Mutating an antibody Fv against elongation factor Tu

The target is elongation factor Tu from Alphaproteobacteria, possibly a single domain of it: MDDATVRVHARIHLLTTEDGGRSTPLAGGSSYRPNHNFFDADNREMAIGFVELPDHPIPPGETFDAEIIFLNLSDLGLEASPGLVWRIQEGPKLVGSGEMLAILS

The starting Fv: VH: QVQLQQSGPRLVRPSQTLSLTCAISGDSVSSKHVAWSWIRQSPSRGLEWLGRTFFKARWLNDYAVSVKSRITVNPDTSRNQFTLQLNSVTPEDTALYYCARTLYSEHAFDIWGQGTLVTVSS VL: QSALTQPASVSGSPGQSITISCTGTSSDLRFGNSVSWYQQHPDKAPKVLLYEVSKRPSGVSSRFSGSKSGNTASLTISGLQAEDQADYHCSSRATVDSFVFGGGTKLTVL

The site centres on target strands carrying His13, Gly83 to Arg87, Ser97 and Glu99. Target loops add hydrophobic Phe38, Phe39 and Leu78 and acidic Glu45 and Glu79, and a helix supplies Asp19. Antibody residues are marked heavy or light, and all others belong to the target. Numbering runs sequentially along each chain and follows no antibody scheme.

The structures and binding outcomes here all come from computational prediction, with nothing measured. Each design is compared with the parent sequence, meaning the best one so far.

1. Heavy Lys56→Arg changes a CDR-H2 lysine that hydrogen bonds to the backbone of target Phe38 and rests against Leu78 and Leu84. Predicted binding is stronger, and this becomes the parent sequence. The arginine bonds to the backbones of both Phe38 and Val85 while lying against Phe38 and Leu78. Its broad guanidinium group offers more hydrogen bond donors than lysine does, which probably suits this exposed backbone.

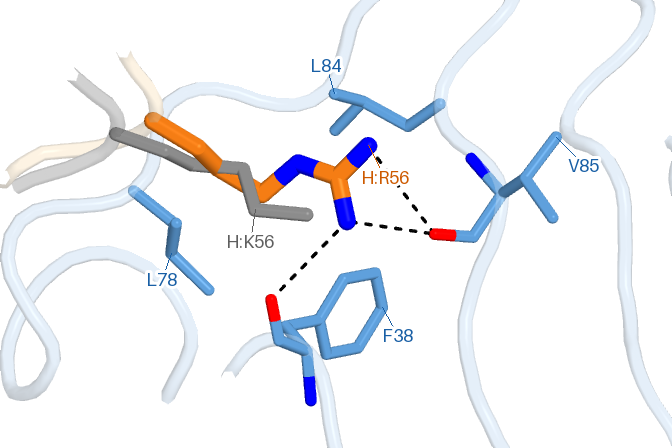
Heavy Lys56→Arg beside target Phe38, Leu78, Leu84 and Val85, with the old side chain gray, the new one orange and the target blue. These views use one predicted model apiece and draw its polar contacts as dashes; the text follows the consensus of the predictions, so the two can differ.

2. Heavy Arg58→Ser, heavy Leu60→Tyr and light Arg30→His come together. In CDR-H2, both old residues contact target Phe39, and the arginine also forms a salt bridge with Glu45. Light Arg30, in CDR-L1, leans on His13. The design ranks far lower and is dropped. It cannot be placed reliably on the target, so the new contacts are unknown. Disruption around Phe39 and Glu45 is plausible, but this design cannot separate the mutations.

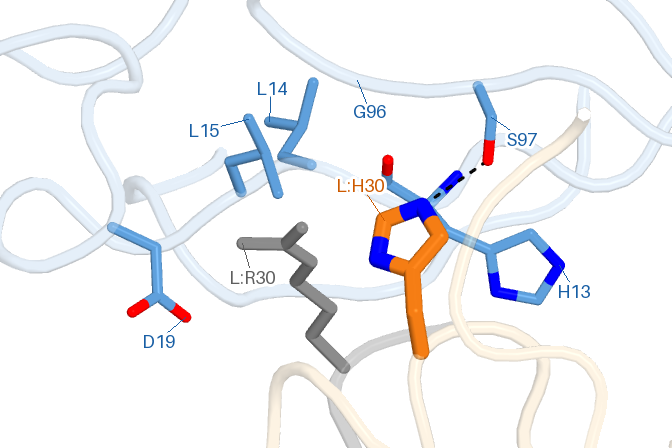
Light Arg30→His, with target residues including His13, Leu15 and Asp19.

3. This design combines heavy Arg56→Leu, light Gly32→Ala and light Val96→Glu. The arginine bonds to the target backbone at Phe38 and Val85, the CDR-L1 glycine grazes His13, and the CDR-L3 valine sits against Arg87. The result is a large predicted loss, and the parent sequence stands. No trustworthy bound arrangement emerges. Leucine cannot make the arginine's side-chain hydrogen bonds, though either light mutation could also contribute.

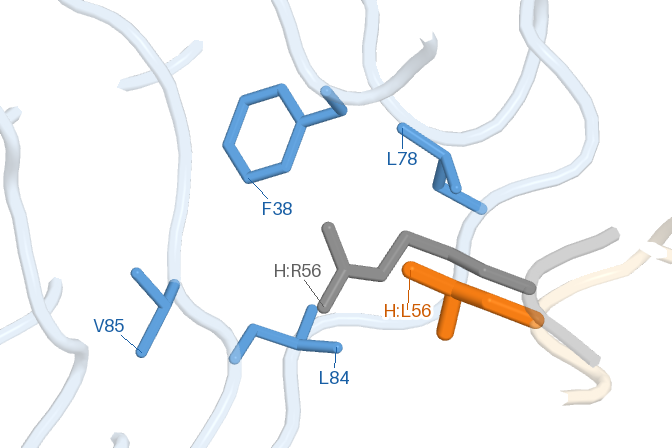
Heavy Arg56→Leu laid onto the earlier design's pose, near target Phe38, Leu78, Leu84 and Val85.

4. Light Ser26→Gln lengthens a CDR-L1 residue that only brushes target Thr16 and Asp19. The mutation is predicted to be tolerated, ranking about level, and is not carried forward. The glutamine makes a glancing contact with Gly61, and heavy His33 loses its hydrogen bond to Ser81. Light position 26 seems too peripheral for this swap to matter much.

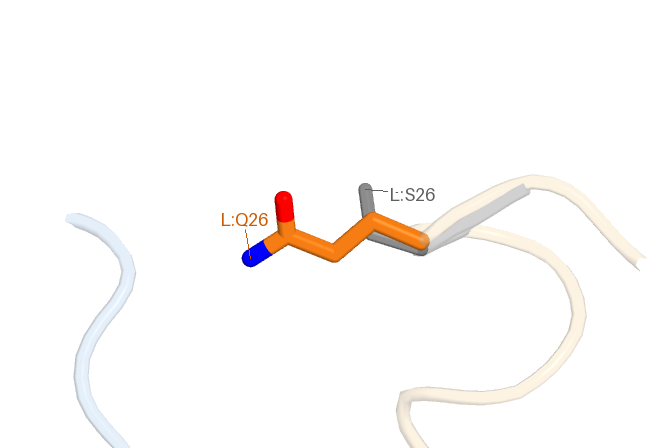
Light Ser26→Gln, with the old binder laid onto the new pose and no target residue close enough to draw.

5. Next are heavy Ser31→Ala and heavy His33→Phe in CDR-H1, with light Asp28→Gln in CDR-L1. Of the old residues, only the histidine has a steady target contact, a hydrogen bond to Ser81. The design is superior by the score, so all three mutations enter the parent sequence. The phenylalanine lies against Glu79 and Ser81, while the other two still have no steady partner. A close approach between light Glu52 and target Glu99 also disappears. Better ring packing and less charge repulsion could both help, but no single mutation can be credited.

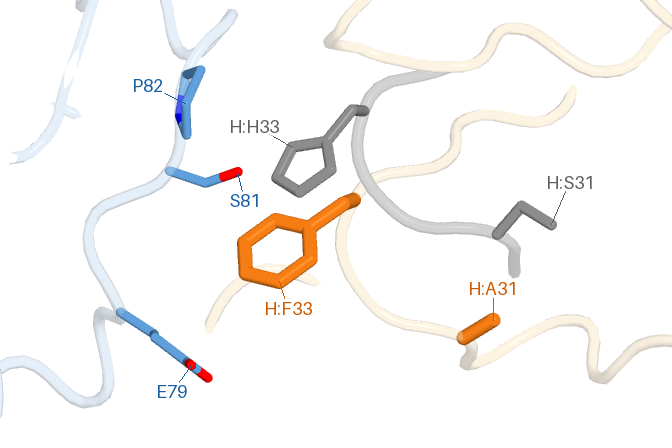
Heavy His33→Phe and heavy Ser31→Ala, with target Glu79, Ser81 and Pro82.

6. Light Phe31→Leu replaces a CDR-L1 ring that covers target His13, Val85 and Ser97. Predicted binding is weaker, and the phenylalanine stays. Leucine only skims His13, Ser97 and Glu99. Hydrophobicity alone appears insufficient here, probably because a broad, flat ring spans these strands better than a smaller branched side chain.

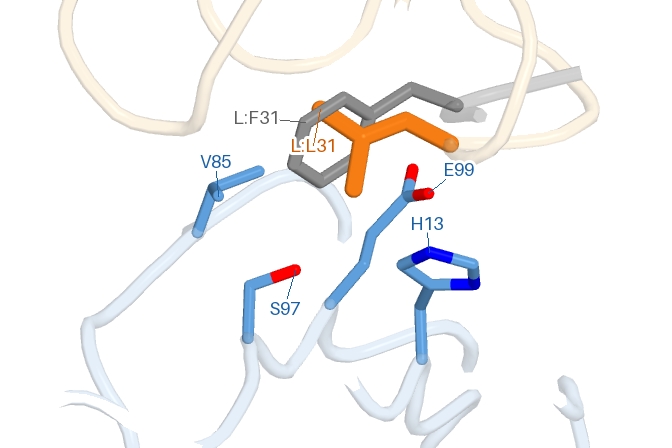
Light Phe31→Leu beside target His13, Val85, Ser97 and Glu99.

7. Heavy Leu60→Tyr now appears alone, at a leucine that touches target Phe39 and Asp40. It is predicted to be severely damaging and is discarded. With no dependable placement of the Fv, there are no contacts to explain why, though a longer ring with a polar tip may not fit beside Phe39. This mutation could account for much of the loss in design 2.

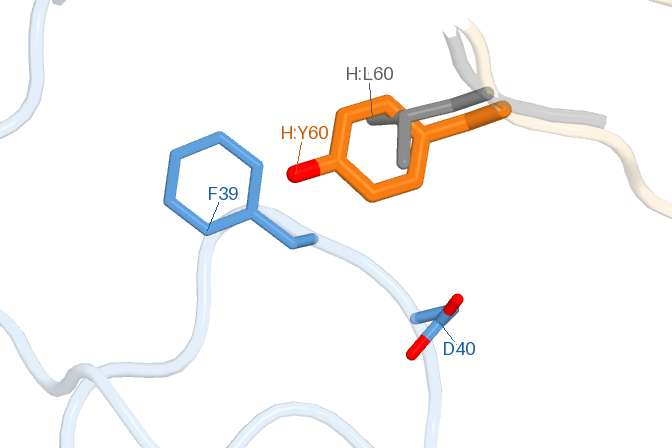
Heavy Leu60→Tyr with target Phe39 and Asp40.

8. Heavy Phe33→Lys puts a positive charge where the ring meets target Glu79 and Ser81. The design ranks lower, leaving the parent sequence unchanged. Lysine hardly reaches either residue and forms no salt bridge with Glu79, while heavy H-bonding between heavy His107 and Glu99 is lost. A nearby acid does not guarantee an ion pair, and ring packing seems more useful at this spot.

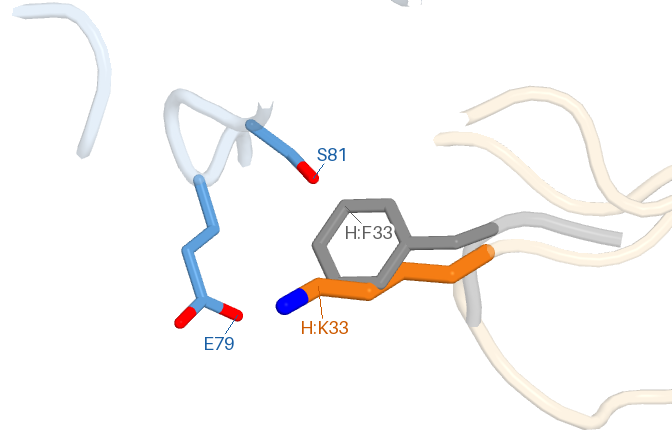
Heavy Phe33→Lys next to target Glu79 and Ser81.

9. Heavy Phe54→His alters a CDR-H2 residue with no consistent target contact. This gives a predicted gain and joins the parent sequence. The histidine has no steady partner on the target either, but contacts appear elsewhere: heavy Arg56 meets Leu84, heavy Tyr104 meets Gly83, and light Arg30 forms a salt bridge with Asp19. The effect is presumably indirect, perhaps through loop shape or the seating of the Fv.

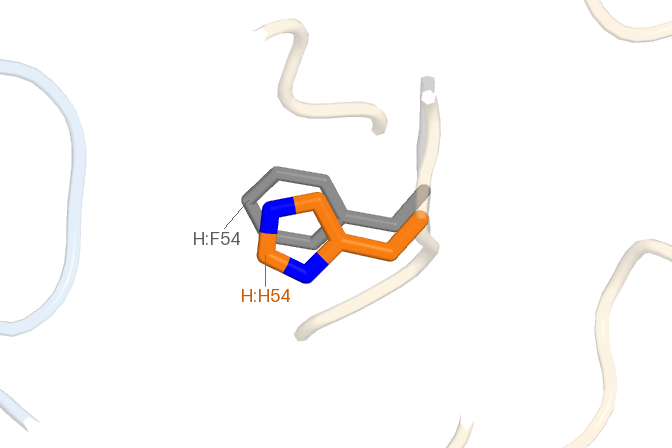
Heavy Phe54→His, with no target residue near enough to be drawn.

10. Heavy Arg58→Tyr replaces the arginine that lies along target Phe39 and pairs with Glu45. The result is inferior by the score and is not kept. Tyrosine preserves the Phe39 contact but cannot form the salt bridge, which is the likeliest cost. Heavy Arg56 also trades Leu84 for Phe39, and light Glu52 again comes close to the like charge of Glu99.

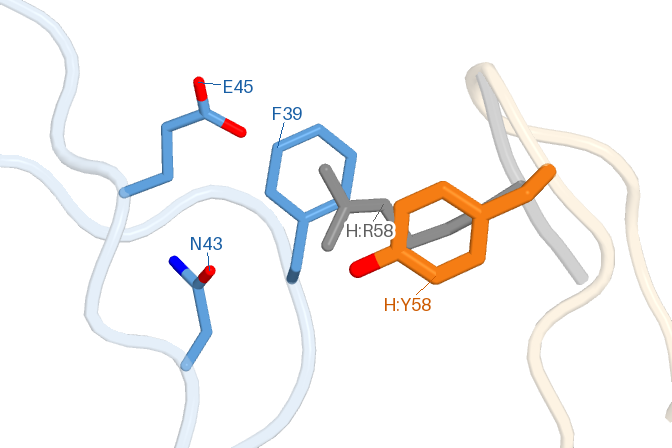
Heavy Arg58→Tyr with target Phe39, Asn43 and Glu45.

11. Heavy Arg58→Trp is combined with light Ser27→Ile and light Val96→Tyr. The arginine engages target Phe39 and Glu45, the CDR-L1 serine has no steady contact, and the valine nestles against Val85, Trp86 and Arg87. Predicted binding is far weaker, so none is retained. The modelled complex is too uncertain to read. Tryptophan removes the charge facing Glu45, and tyrosine may crowd the strand, but their shares are unknown.

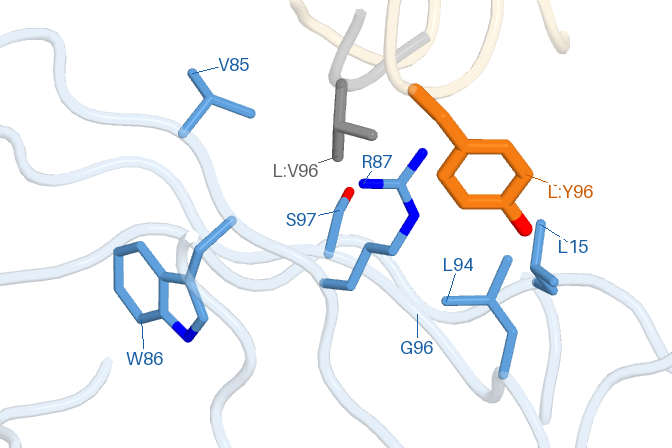
Light Val96→Tyr laid onto the earlier design's pose, with target residues including Val85, Trp86 and Arg87.

12. This design makes heavy Phe33→His, heavy His107→Arg and light Asp97→Glu. The phenylalanine contacts target Glu79 and Ser81, the CDR-H3 histidine touches Gly83 and hydrogen bonds to Glu99, and the CDR-L3 aspartate pairs with Arg87. It ranks far below the parent sequence and is set aside. Heavy Arg107 forms a salt bridge with Glu99 and light Glu97 keeps the one with Arg87, but heavy position 107 leaves Gly83 and heavy His33 has no steady contact. The ion pairs apparently fail to make up for poorer fit, though the cause is not isolated.

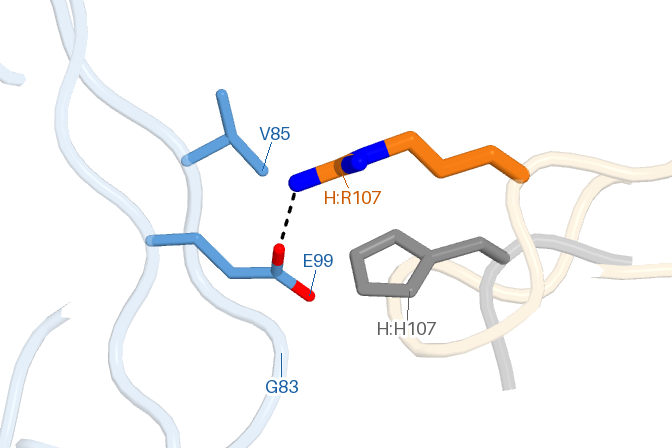
Heavy His107→Arg near target Gly83, Val85 and Glu99.

13. Heavy Arg58→Ser, on its own, shortens the side chain that reaches target Phe39 and Glu45. A large predicted loss follows, and the arginine remains. Serine loses the salt bridge and scarcely meets Phe39. Elsewhere, heavy Tyr104 leaves Gly83 and light Phe31 leaves Val85, while heavy Arg56 gains Phe39 and light Val96 gains Ser97. Since tyrosine at heavy position 58 keeps the packing and costs less, both the charge and the reach of arginine probably count.

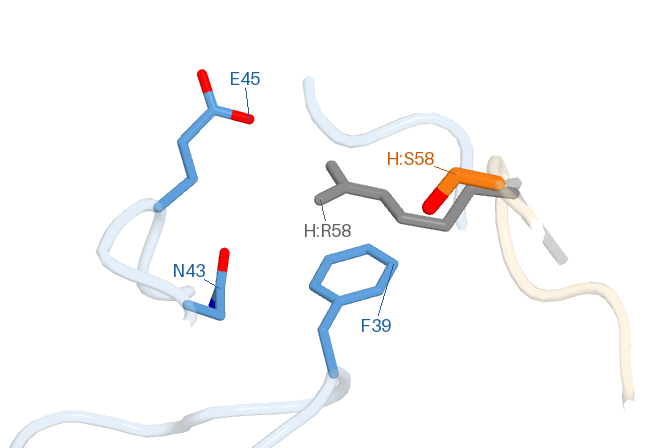
Heavy Arg58→Ser beside target Phe39, Asn43 and Glu45.

14. Heavy His107→Tyr enlarges the ring that sits on target Gly83 and hydrogen bonds to Glu99. By the score it is far inferior, and the histidine is kept. Tyrosine still bonds to Glu99, but rests on Val85 and Glu99 in place of Gly83. Light Arg30 gains a hydrogen bond to His13, and heavy Arg56 loses Leu84. These contacts do not readily explain so large a drop. Both tyrosine and arginine give up Gly83, suggesting that a compact ring fits best.

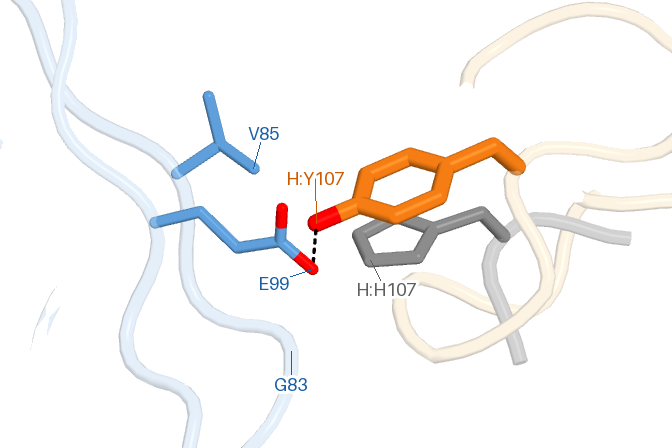
Heavy His107→Tyr with target Gly83, Val85 and Glu99.

15. Heavy Arg56→Leu comes with heavy Tyr104→Asp and light Arg30→Glu. Heavy Arg56 bonds to the backbone of target Phe38 and contacts Leu78 and Leu84, the CDR-H3 tyrosine covers Gly83 and Leu84, and light Arg30 has a backbone hydrogen bond to His13 and a salt bridge with Asp19. The combination is predicted to be very damaging and is dropped. The leucine touches Phe39 and Leu78 without a hydrogen bond, the aspartate only grazes Gly83 and Leu84, and the glutamate has no steady contact. Any of these losses could matter, as could a more negative Fv facing a site with several acids.

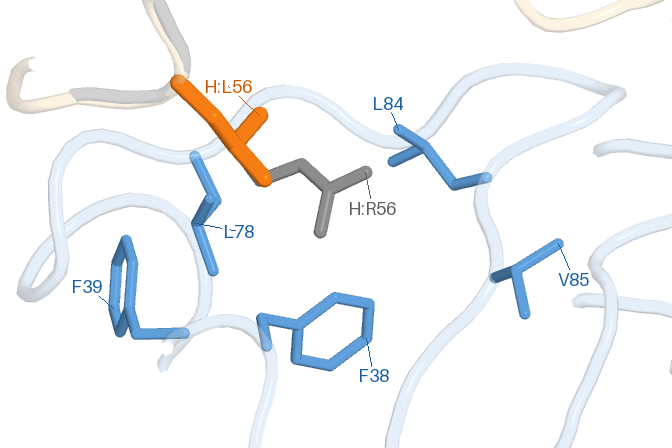
Heavy Arg56→Leu among target Phe38, Phe39, Leu78, Leu84 and Val85.

16. Light Arg93→Phe exchanges a CDR-L3 arginine that rests against target Val85. Predicted binding is much weaker, and the parent sequence holds. Phenylalanine still contacts Val85, so the local packing does not explain the result. Heavy Tyr104 loses Gly83 and light Arg30 loses its Asp19 salt bridge, although heavy His107 gains a bond to the Gly83 backbone and light Phe31 reaches Glu99. The arginine may help position neighbouring loops or supply useful charge.

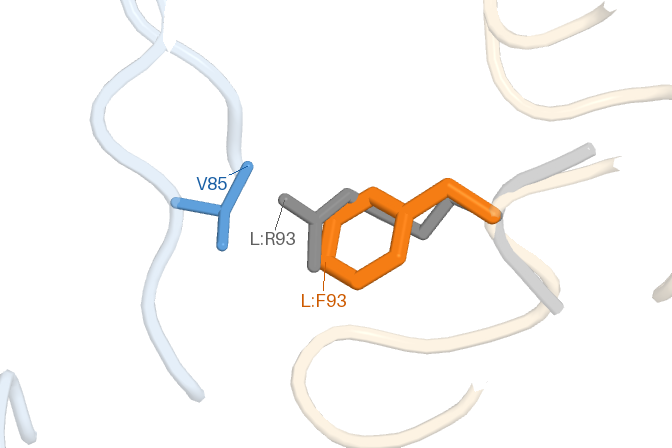
Light Arg93→Phe next to target Val85.

The best overall is design 9, which ranks far higher than the start and has a confidently predicted interface. It carries heavy Ser31→Ala, heavy His33→Phe, heavy Phe54→His, heavy Lys56→Arg and light Asp28→Gln.

Its sequence: VH: QVQLQQSGPRLVRPSQTLSLTCAISGDSVSAKFVAWSWIRQSPSRGLEWLGRTHFRARWLNDYAVSVKSRITVNPDTSRNQFTLQLNSVTPEDTALYYCARTLYSEHAFDIWGQGTLVTVSS VL: QSALTQPASVSGSPGQSITISCTGTSSQLRFGNSVSWYQQHPDKAPKVLLYEVSKRPSGVSSRFSGSKSGNTASLTISGLQAEDQADYHCSSRATVDSFVFGGGTKLTVL

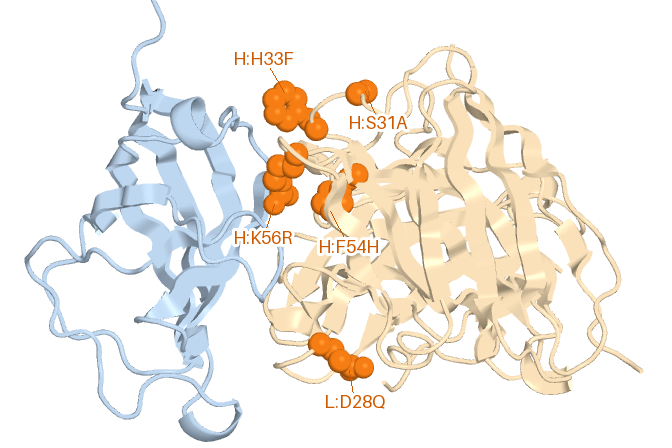
The whole final complex, with the target pale blue, the binder pale orange and side chains that differ from the start as orange spheres.

For this target, the predictions favor arginine at heavy 56 to bond with the Phe38 backbone, arginine at heavy 58 to span Phe39 and Glu45, and leucine at heavy 60 beside Phe39. They prefer compact histidine at heavy 107 against Gly83 and Glu99, and phenylalanine both at light 31, over His13, Val85 and Ser97, and at heavy 33, by Glu79 and Ser81. Histidine at heavy 54 and arginine at light 93 are also favored, for reasons their own contacts leave unclear.

Heavy Tyr104, light Arg30, light Val96 and light Asp97 add packing and salt bridges, but they change only in combinations, so the case for each is less firm. The salt bridge from heavy Lys32 to Glu79 and the packing of heavy Ala57 on Phe39 and Gly77 are untested. The predictions argue against removing the interface arginines, placing tyrosine at heavy 60 or heavy 107, and trading the contacting phenylalanines for the non-aromatic side chains tried here.